The target is a nuclear transport factor 2 family protein from Bacteroidota.

Target sequence: MDLQKNIERLLDMESIKNLRIRYTHALDSMHISEAITVFSADAFCQTDRDPWIGRNAIRQGLEKAFKDYDVENYGSYPFMHIVSNHLIEFKNDYQATGKCYLVDTVTQREKDEFPLLLLGVYIDEYEKINGQWLIIKSHLNVNWPERNY

Starting minibinder: GVKLKNGGYVSYFEFMYLYSETKHLIKKRLKKVKESKNPDEKEIEELKKLLEILEKAKKEGDYEELKKLYNKFKDELVYV

Predicted structure:
Amino acid sequence: MDLQKNIERLLDMESIKNLRIRYTHALDSMHISEAITVFSADAFCQTDRDPWIGRNAIRQGLEKAFKDYDVENYGSYPFMHIVSNHLIEFKNDYQATGKCYLVDTVTQREKDEFPLLLLGVYIDEYEKINGQWLIIKSHLNVNWPERNY
Amino acid sequence: GVKLKNGGYVSYFEFMYLYSETKHLIKKRLKKVKESKNPDEKEIEELKKLLEILEKAKKEGDYEELKKLYNKFKDELVYV
């Protein structure tokens, strides 16, 4: 009987989905120290620039992005990250990959400004390490907008 | 769509994204200069003038000027 295995797989799927859910809620509430806990100690994160490697580099990168975006010094986080359509594929009991859609919006814009920041996909690799699923590698693939115009 | 200065149209999303992010990026540079150890008043004036040029480009549907301004500051964009 593989019922116990099926239950474990379902719980693993929910744990992986919760990585991105926890990440977005932590970022959007200014808890960057909590947000980085979804990553492994040596996690690789990259978009179209140099990667951030390790939790400390990821923390510093997120803190700088947040501070730099707060041009009016409100001291608040002006984004809302909406994640959905999290497709997960298991390689084995301890390794998986995923694609998670991102709609990123700016919540502190002036009346006639456009709130949508980007449409993209988190392309993730996950490992279960010491009983916990963590993101070990992430690429943010930006589908819109383009970097060059 | 948005009616362009030279005729024709571009998508509202694209035009308004470029305006909104360029405005933000100029303000970001302005904050950085103002908070530096020895703020360069000439650069502050130039950045304020670029904001005026940006507002004019938006009003006139000047997509080419908008793209020019965006591209000038685009390397300061950070995606997370």
């Amino acid at each position: 009987m593989d019922l116990q295995k099926n239950i474990e797989r379902l719980l693993d799927m929910e744990s992986i989905k919760n990585l991105r859910i926890r990440y977005t809620h932590a970022l959007d509430s200014m808890h960057i120290s909590e947000a980085i806990t979804v990553f492994s100690a040596d996690a690789f994160c990259q978009t179209d620039r140099d990667p951030w490697i390790g939790r400390n580099a990821i923390r510093q990168g997120l803190e700088k992005a947040f501070k730099d975006y707060d041009v009016e010094n409100y001291g608040s986080y002006p984004f809302m990250h909406i994640v959905s359509n999290h497709l997960i594929e298991f390689k084995n009991d301890y390794q998986a990959t995923g694609k998670c859609y991102l709609v990123d919006t700016v919540t502190q814009r002036e009346k006639d400004e456009f709130p949508l920041l980007l449409l993209g996909v988190y392309i993730d690799e996950y490992e279960k390490i010491n009983g916990q699923w963590l993101i070990i590698k992430s690429h943010l693939n930006v589908n819109w907008p383009e970097r060059n115009y | 769509g948005v009616k362009l200065k030279n005729g024709g149209y571009v998508s509202y999303f694209e035009f308004m994204y470029l305006y909104s992010e360029t405005k933000h990026l100029i303000k970001k540079r302005l904050k950085k200069v103002k908070e530096s150890k020895n703020p360069d008043e000439k650069e502050i004036e130039e950045l304020k003038k670029l904001l005026e040029i940006l507002e004019k480009a938006k009003k006139e549907g000047d997509y080419e000027e908008l793209k020019k301004l965006y591209n000038k500051f685009k390397d300061e964009l950070v995606y997370v």

Every structure and binding outcome here is a computed prediction, and none has been measured.

Problem: In the binder's terminal loop, Leu77 hydrogen-bonds through its backbone to target Arg147. What does p.Leu77Ala do?

Solution: Predicted binding is about the same. Ala77 bonds to target Arg49 instead, again through its backbone, which suggests that the leucine side chain contributes little in this pose. The starting design is kept.

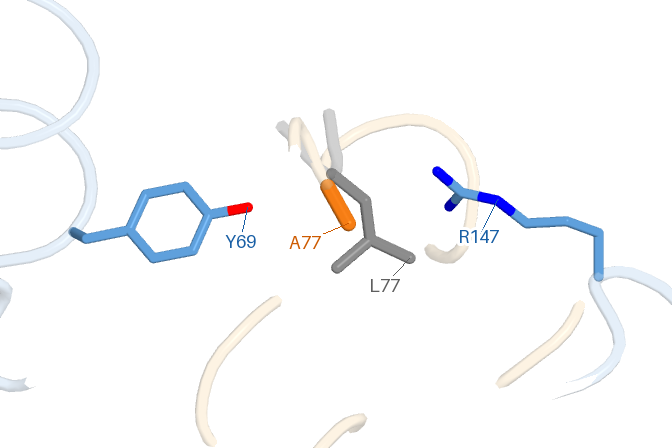
The p.Leu77Ala site with target Tyr69 and Arg147, showing the old side chain in gray, the new in orange and target residues in blue. The close-ups each come from a single predicted structure, whose polar contacts are dashed; the text goes by what most predictions agree on, which may be fewer bonds.

Problem: Binder Lys23, in the first helix, forms salt bridges with target Glu110 and Glu113. The terminal Val80 lies against target Trp52 and Leu62 and bonds to Tyr23 and Tyr122. How does p.Lys23Arg/p.Val80Arg fare?

Solution: The calculation has no clear preference, so neither mutation is kept. Arg23 preserves the charge and the Glu113 bridge. Arg80 gives up the valine's contacts and only grazes the target, at surprisingly little apparent cost.

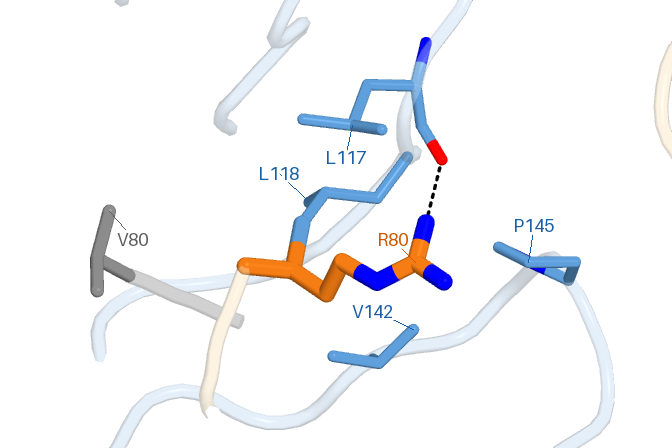
The p.Val80Arg site with target Leu117, Leu118, Val142 and Pro145, the old binder overlaid on the new pose.

Problem: Binder Tyr17, in the first helix, rests against target Phe114, Leu117, Trp144 and Pro145. What follows from p.Tyr17Trp?

Solution: Predicted affinity is far higher, making this the best design so far. Trp17 keeps those partners, reaches target Arg147 and Tyr149, and hydrogen-bonds to the Leu117 backbone. The larger ring probably fills this mostly nonpolar patch better while offering a well-placed NH.

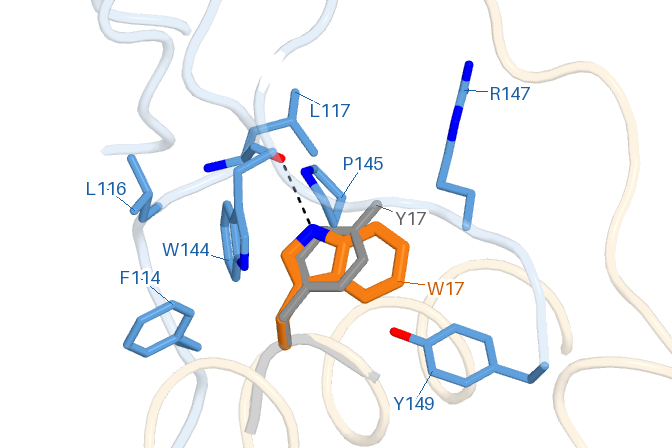
The p.Tyr17Trp site with target Phe114, Leu117, Trp144, Pro145, Arg147 and Tyr149.

Problem: Further along that helix, binder Lys27 touches target Val71 and pairs with Glu72. What is the effect of p.Lys27Asn?

Solution: The design is less likely to bind, by the model, and is dropped. Asn27 makes no lasting contact, presumably lacking both the reach for Val71 and the charge for Glu72.

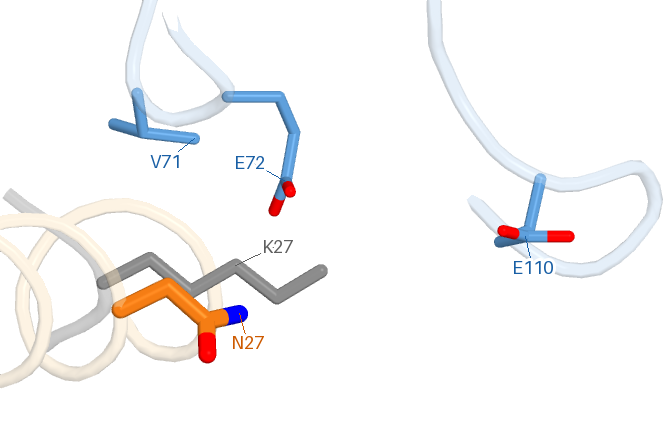
The p.Lys27Asn site with target Val71, Glu72 and Glu110.

Problem: In the best design so far, binder Glu21 of the first helix only brushes target Arg109 and Leu117. Does p.Glu21Asp matter?

Solution: Predicted binding is weaker, so Glu21 stays. Asp21 falls out of contact, and binder Trp17 stops resting on target Leu117 and Arg147. Holding the charge closer to the helix may unsettle the tryptophan, and aspartate also suits helices less well.

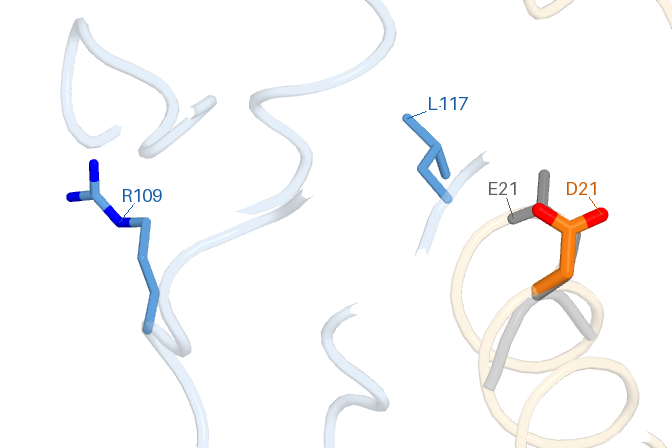
The p.Glu21Asp site with target Arg109 and Leu117.

Problem: Starting from the same glutamate and its glancing contacts, what does p.Glu21Gln do?

Solution: It is favored by the calculation and joins the best design so far. Gln21 merely skims target Leu117, while binder Asp75 gains a salt bridge with target Arg147. Direct contacts explain little, but a neutral side chain of unchanged length may sit more easily beside nonpolar Leu117.

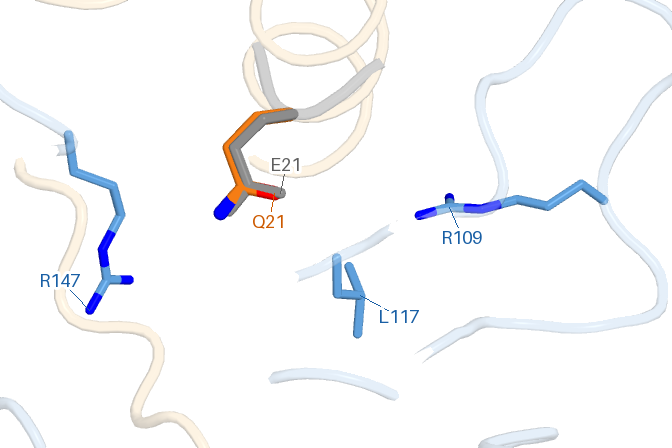
The p.Glu21Gln site with target Arg109, Leu117 and Arg147.

Problem: In the binder's terminal loop, Asp75 pairs with target Arg147, and Tyr79 lies against target Asp48, Leu118, Val142 and Arg147. How does p.Asp75His/p.Tyr79Arg fare?

Solution: Predicted affinity is much lower, and the pair is discarded. His75 keeps a backbone bond to target Arg49 but loses the salt bridge, and Arg79 brings positive charge near Arg147. Repulsion replacing attraction is a plausible cause, though this step cannot divide the blame.

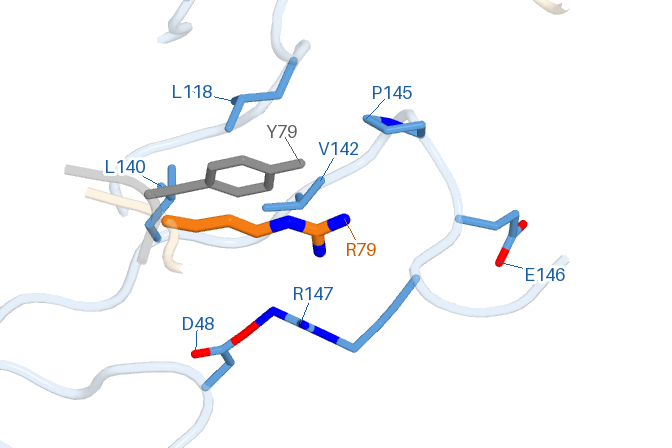
The p.Tyr79Arg site with target Asp48, Leu118, Val142 and Arg147.

Problem: Binder Lys23 bridges to target Glu110 and Glu113, while Tyr63, in the third helix, just reaches target Tyr149. What comes of p.Lys23Arg/p.Tyr63His?

Solution: Predicted binding hardly changes, and neither is adopted. Arg23 trades the bridges for contact with target Glu110 and a bond to the Lys111 backbone, and His63 loses touch. The new contacts may offset the old, and Tyr63 had little to lose.

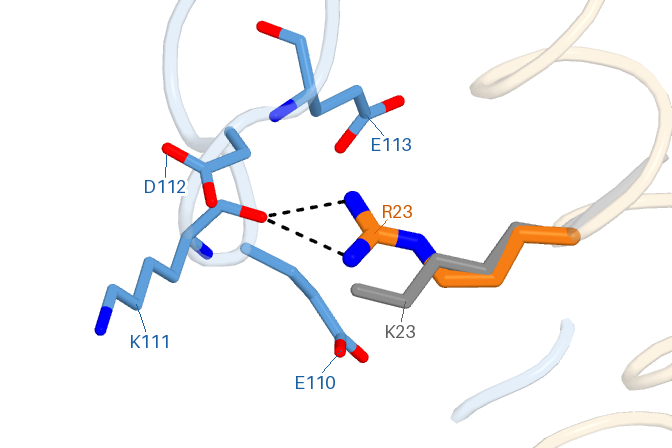
The p.Lys23Arg site with target Glu110, Lys111, Asp112 and Glu113.

Problem: In the first helix, binder Leu18 leans on target Tyr149, and Lys23 has its glutamate partners. What about p.Leu18Lys/p.Lys23Glu?

Solution: By the model, this design is far less likely to bind, so it is set aside. Lys18 leaves Tyr149, Glu23 faces the like charge of target Glu113, and binder Glu14 loses its hold on target Trp144. Lost nonpolar contact and charge repulsion could each contribute.

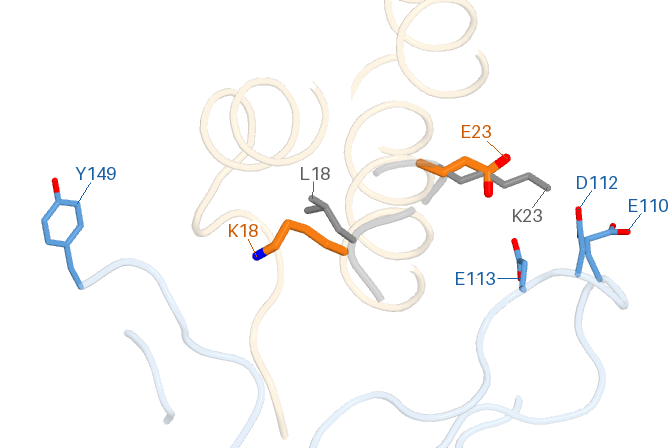
The p.Leu18Lys/p.Lys23Glu sites with target Glu110, Asp112, Glu113 and Tyr149.

Problem: Late in the first helix, binder Lys31 hydrogen-bonds to target Asn73 and the backbones of Lys67 and Asp70, and touches Val71. What does p.Lys31Glu do?

Solution: The calculation disfavors it, and Lys31 remains. Glu31 keeps only a faint contact with Val71. The likely reason is that backbone carbonyls need a hydrogen-bond donor, which a carboxylate cannot supply.

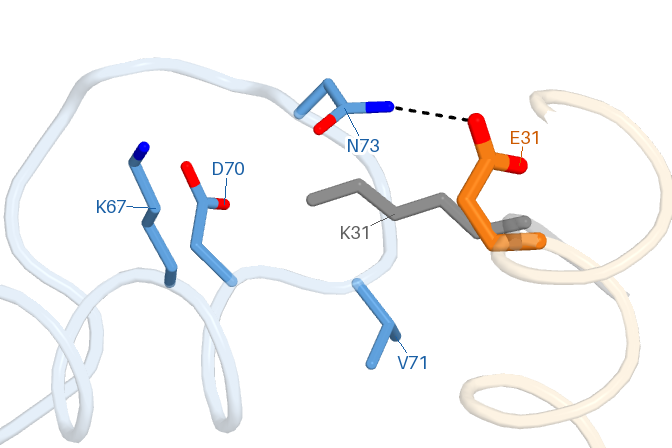
The p.Lys31Glu site with target Lys67, Asp70, Val71 and Asn73.

Problem: In the same helix, binder Phe13 touches target Phe114, Leu116 and Trp144. Binder His24 touches target Tyr69, Val71 and Tyr77 and bonds to the Tyr69 backbone. How does p.Phe13Met/p.His24Leu fare?

Solution: Predicted binding is stronger, and both enter the best design so far. Met13 keeps the same partners, while Leu24 retains only its contact with Tyr69 and Val71. Flexible methionine or nonpolar leucine may fit more snugly, but the contacts show no obvious gain, and neither can be credited alone.

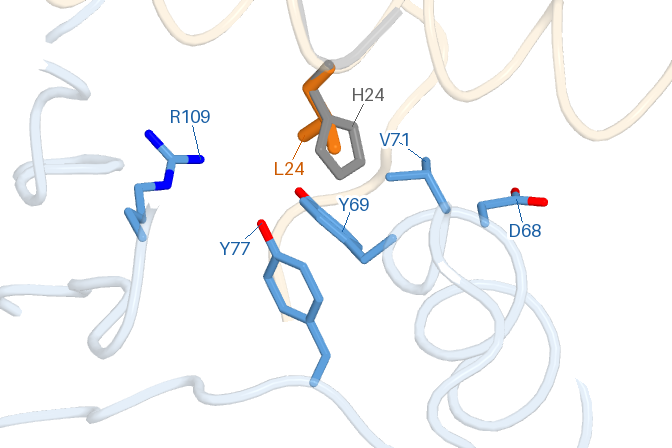
The p.His24Leu site with target Asp68, Tyr69, Val71 and Tyr77.

Problem: Binder Leu77 now rests on target Asp68 and Tyr69, and Tyr79 on target Asp48, Leu117, Leu118, Val142 and Arg147. What follows from p.Leu77Val/p.Tyr79Phe?

Solution: Predicted affinity is lower, so the pair is left behind. Phe79 keeps the tyrosine's contacts, but Val77 loses Asp68, and binder Asp75 moves its salt bridge from target Arg147 to Arg49. A shift in the loop may be responsible.

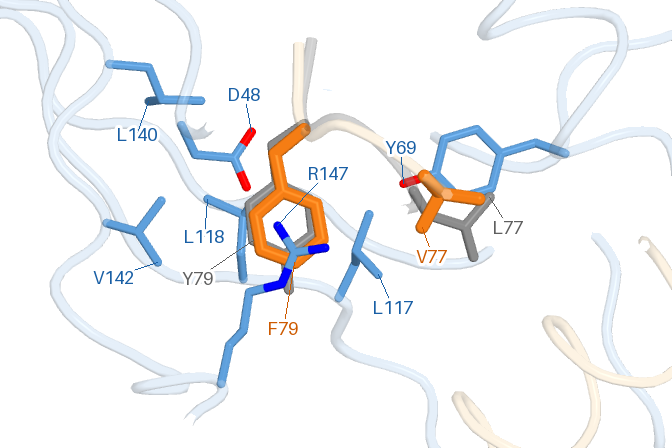
The p.Leu77Val/p.Tyr79Phe sites with target Asp48, Tyr69, Leu118, Val142 and Arg147.

Problem: Binder Lys31 bonds to target Lys67, Asp70 and Asn73, and Val78, in the terminal loop, lies against target Thr47, Arg49 and Trp52. What does p.Lys31Arg/p.Val78Gln do?

Solution: The design is about as likely to bind, by the model, and is not taken up. Arg31 keeps the bonds to the target backbone but loses Asn73. Gln78 stays against Arg49 and Trp52 and hydrogen-bonds to Thr47. Both seem adequate stand-ins.

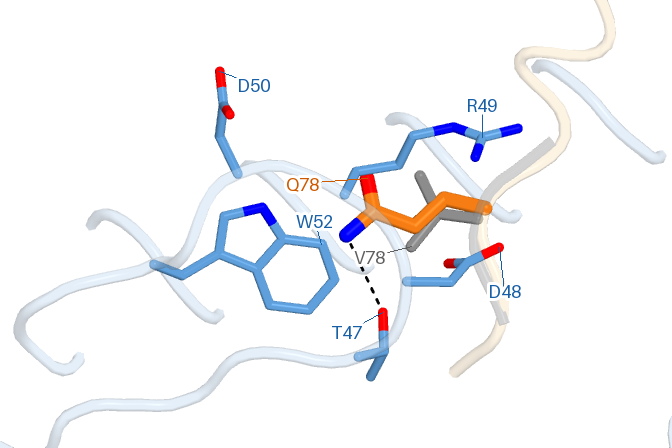
The p.Val78Gln site with target Thr47, Arg49 and Trp52.

Problem: With binder Leu77 lying on target Asp68 and Tyr69, what does p.Leu77Val do alone?

Solution: It is disfavored by the calculation and not kept, so valine suffices for a loss without p.Tyr79Phe. Again the Asp68 contact and binder Asp75's bridge to target Arg147 disappear. Since alanine was tolerated in the starting design, either valine's branching near the backbone disturbs the loop or leucine matters more in the present pose.

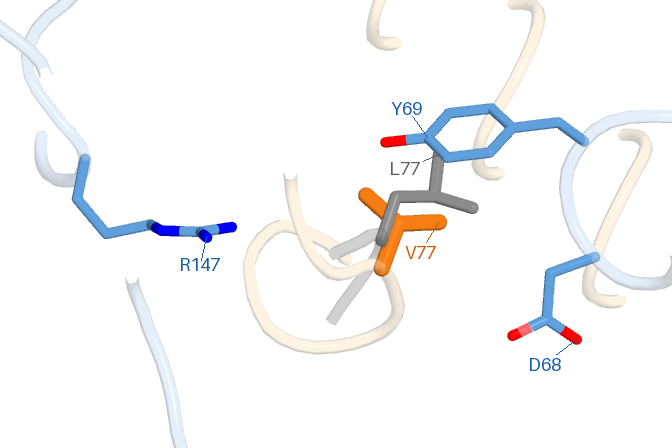
The p.Leu77Val site with target Asp68, Tyr69 and Arg147.

Problem: Binder Val78 touches target Thr47, Arg49 and Trp52, and its backbone bonds to Tyr69. How does p.Val78Gln fare alone?

Solution: Predicted affinity is essentially unchanged, and valine stays. Gln78 again bonds to Thr47 and keeps the other partners, but binder Leu77 loses its backbone bond to target Arg147. Gains and losses may cancel.

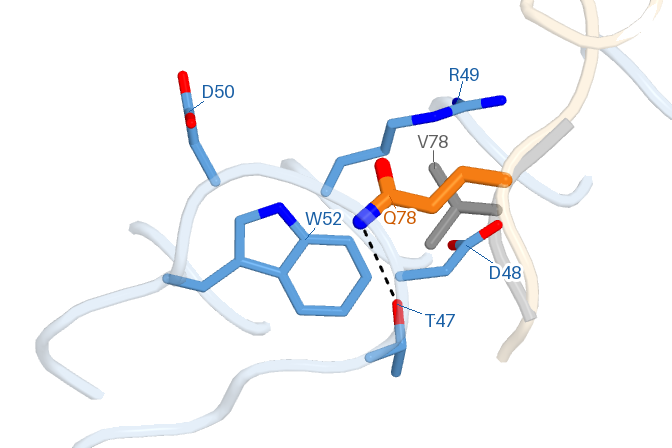
The p.Val78Gln site with target Thr47, Arg49 and Trp52.

Problem: Binder Lys31 holds the target stretch from Lys67 to Asn73, whereas Lys37, in a binder loop, has no regular target partner. What comes of p.Lys31Arg/p.Lys37Glu?

Solution: The calculation rates it about level, and neither is carried forward. Arg31 keeps the backbone bonds and touches target Val71 and Asn73, while Glu37 stays clear of the interface. Either long, positive donor appears to serve at position 31.

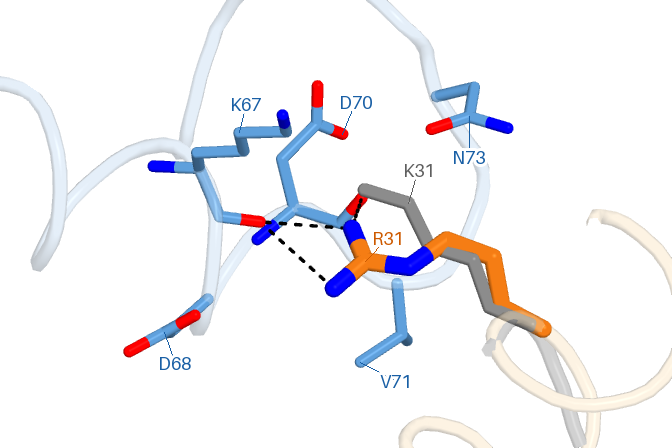
The p.Lys31Arg site with target Lys67, Asp70, Val71 and Asn73.

Problem: Binder Glu14, in the first helix, lies against target Trp144 and hydrogen-bonds to it. What does p.Glu14Met do?

Solution: Predicted binding is much weaker, so Glu14 is retained. Met14 touches target Trp144 and Tyr149, but the hydrogen bond is gone, as is binder Val80's contact with target Leu27. Extra nonpolar contact apparently cannot replace a good acceptor here.

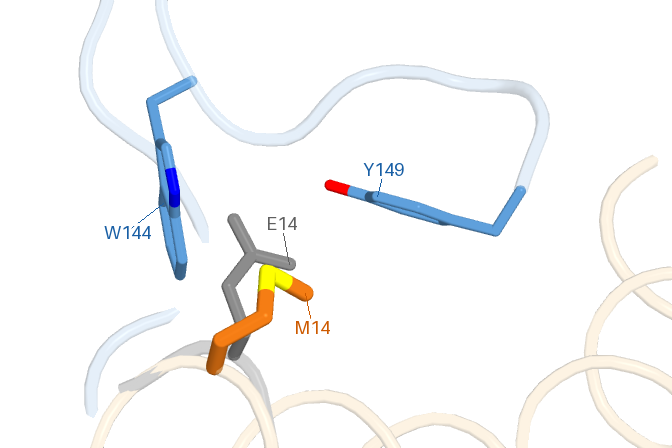
The p.Glu14Met site with target Trp144 and Tyr149.

The best design overall carries p.Phe13Met/p.Tyr17Trp/p.Glu21Gln/p.His24Leu. It has a confidently modelled interface and far higher predicted affinity than the start.

Final sequence: GVKLKNGGYVSYMEFMWLYSQTKLLIKKRLKKVKESKNPDEKEIEELKKLLEILEKAKKEGDYEELKKLYNKFKDELVYV

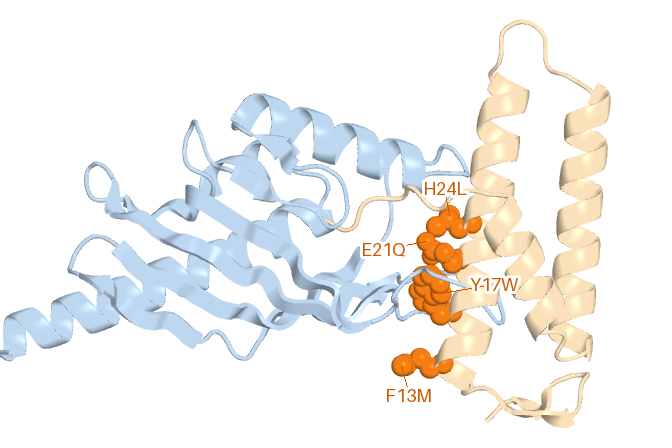
The final complex, with the target in pale blue, the binder in pale orange and the changed side chains as orange spheres.

Against this target, the predictions favor a first helix with tryptophan at 17, covering target Leu117, Trp144 and Pro145, and glutamate at 14 to bond with Trp144. They prefer glutamine at 21 and, as a pair, methionine at 13 and leucine at 24. Long, positive side chains suit binder positions 23, 27 and 31, which face the target's glutamates and backbone carbonyls. In the terminal loop, they favor keeping Asp75 and Tyr79 beside target Arg147, with leucine at 77, while 78 accepts valine or glutamine.

The calculations argue against methionine at 14, aspartate at 21, asparagine at 27, glutamate at 31 and valine at 77. They also disfavor combinations that set negative charge beside target Glu113 or positive charge beside target Arg147.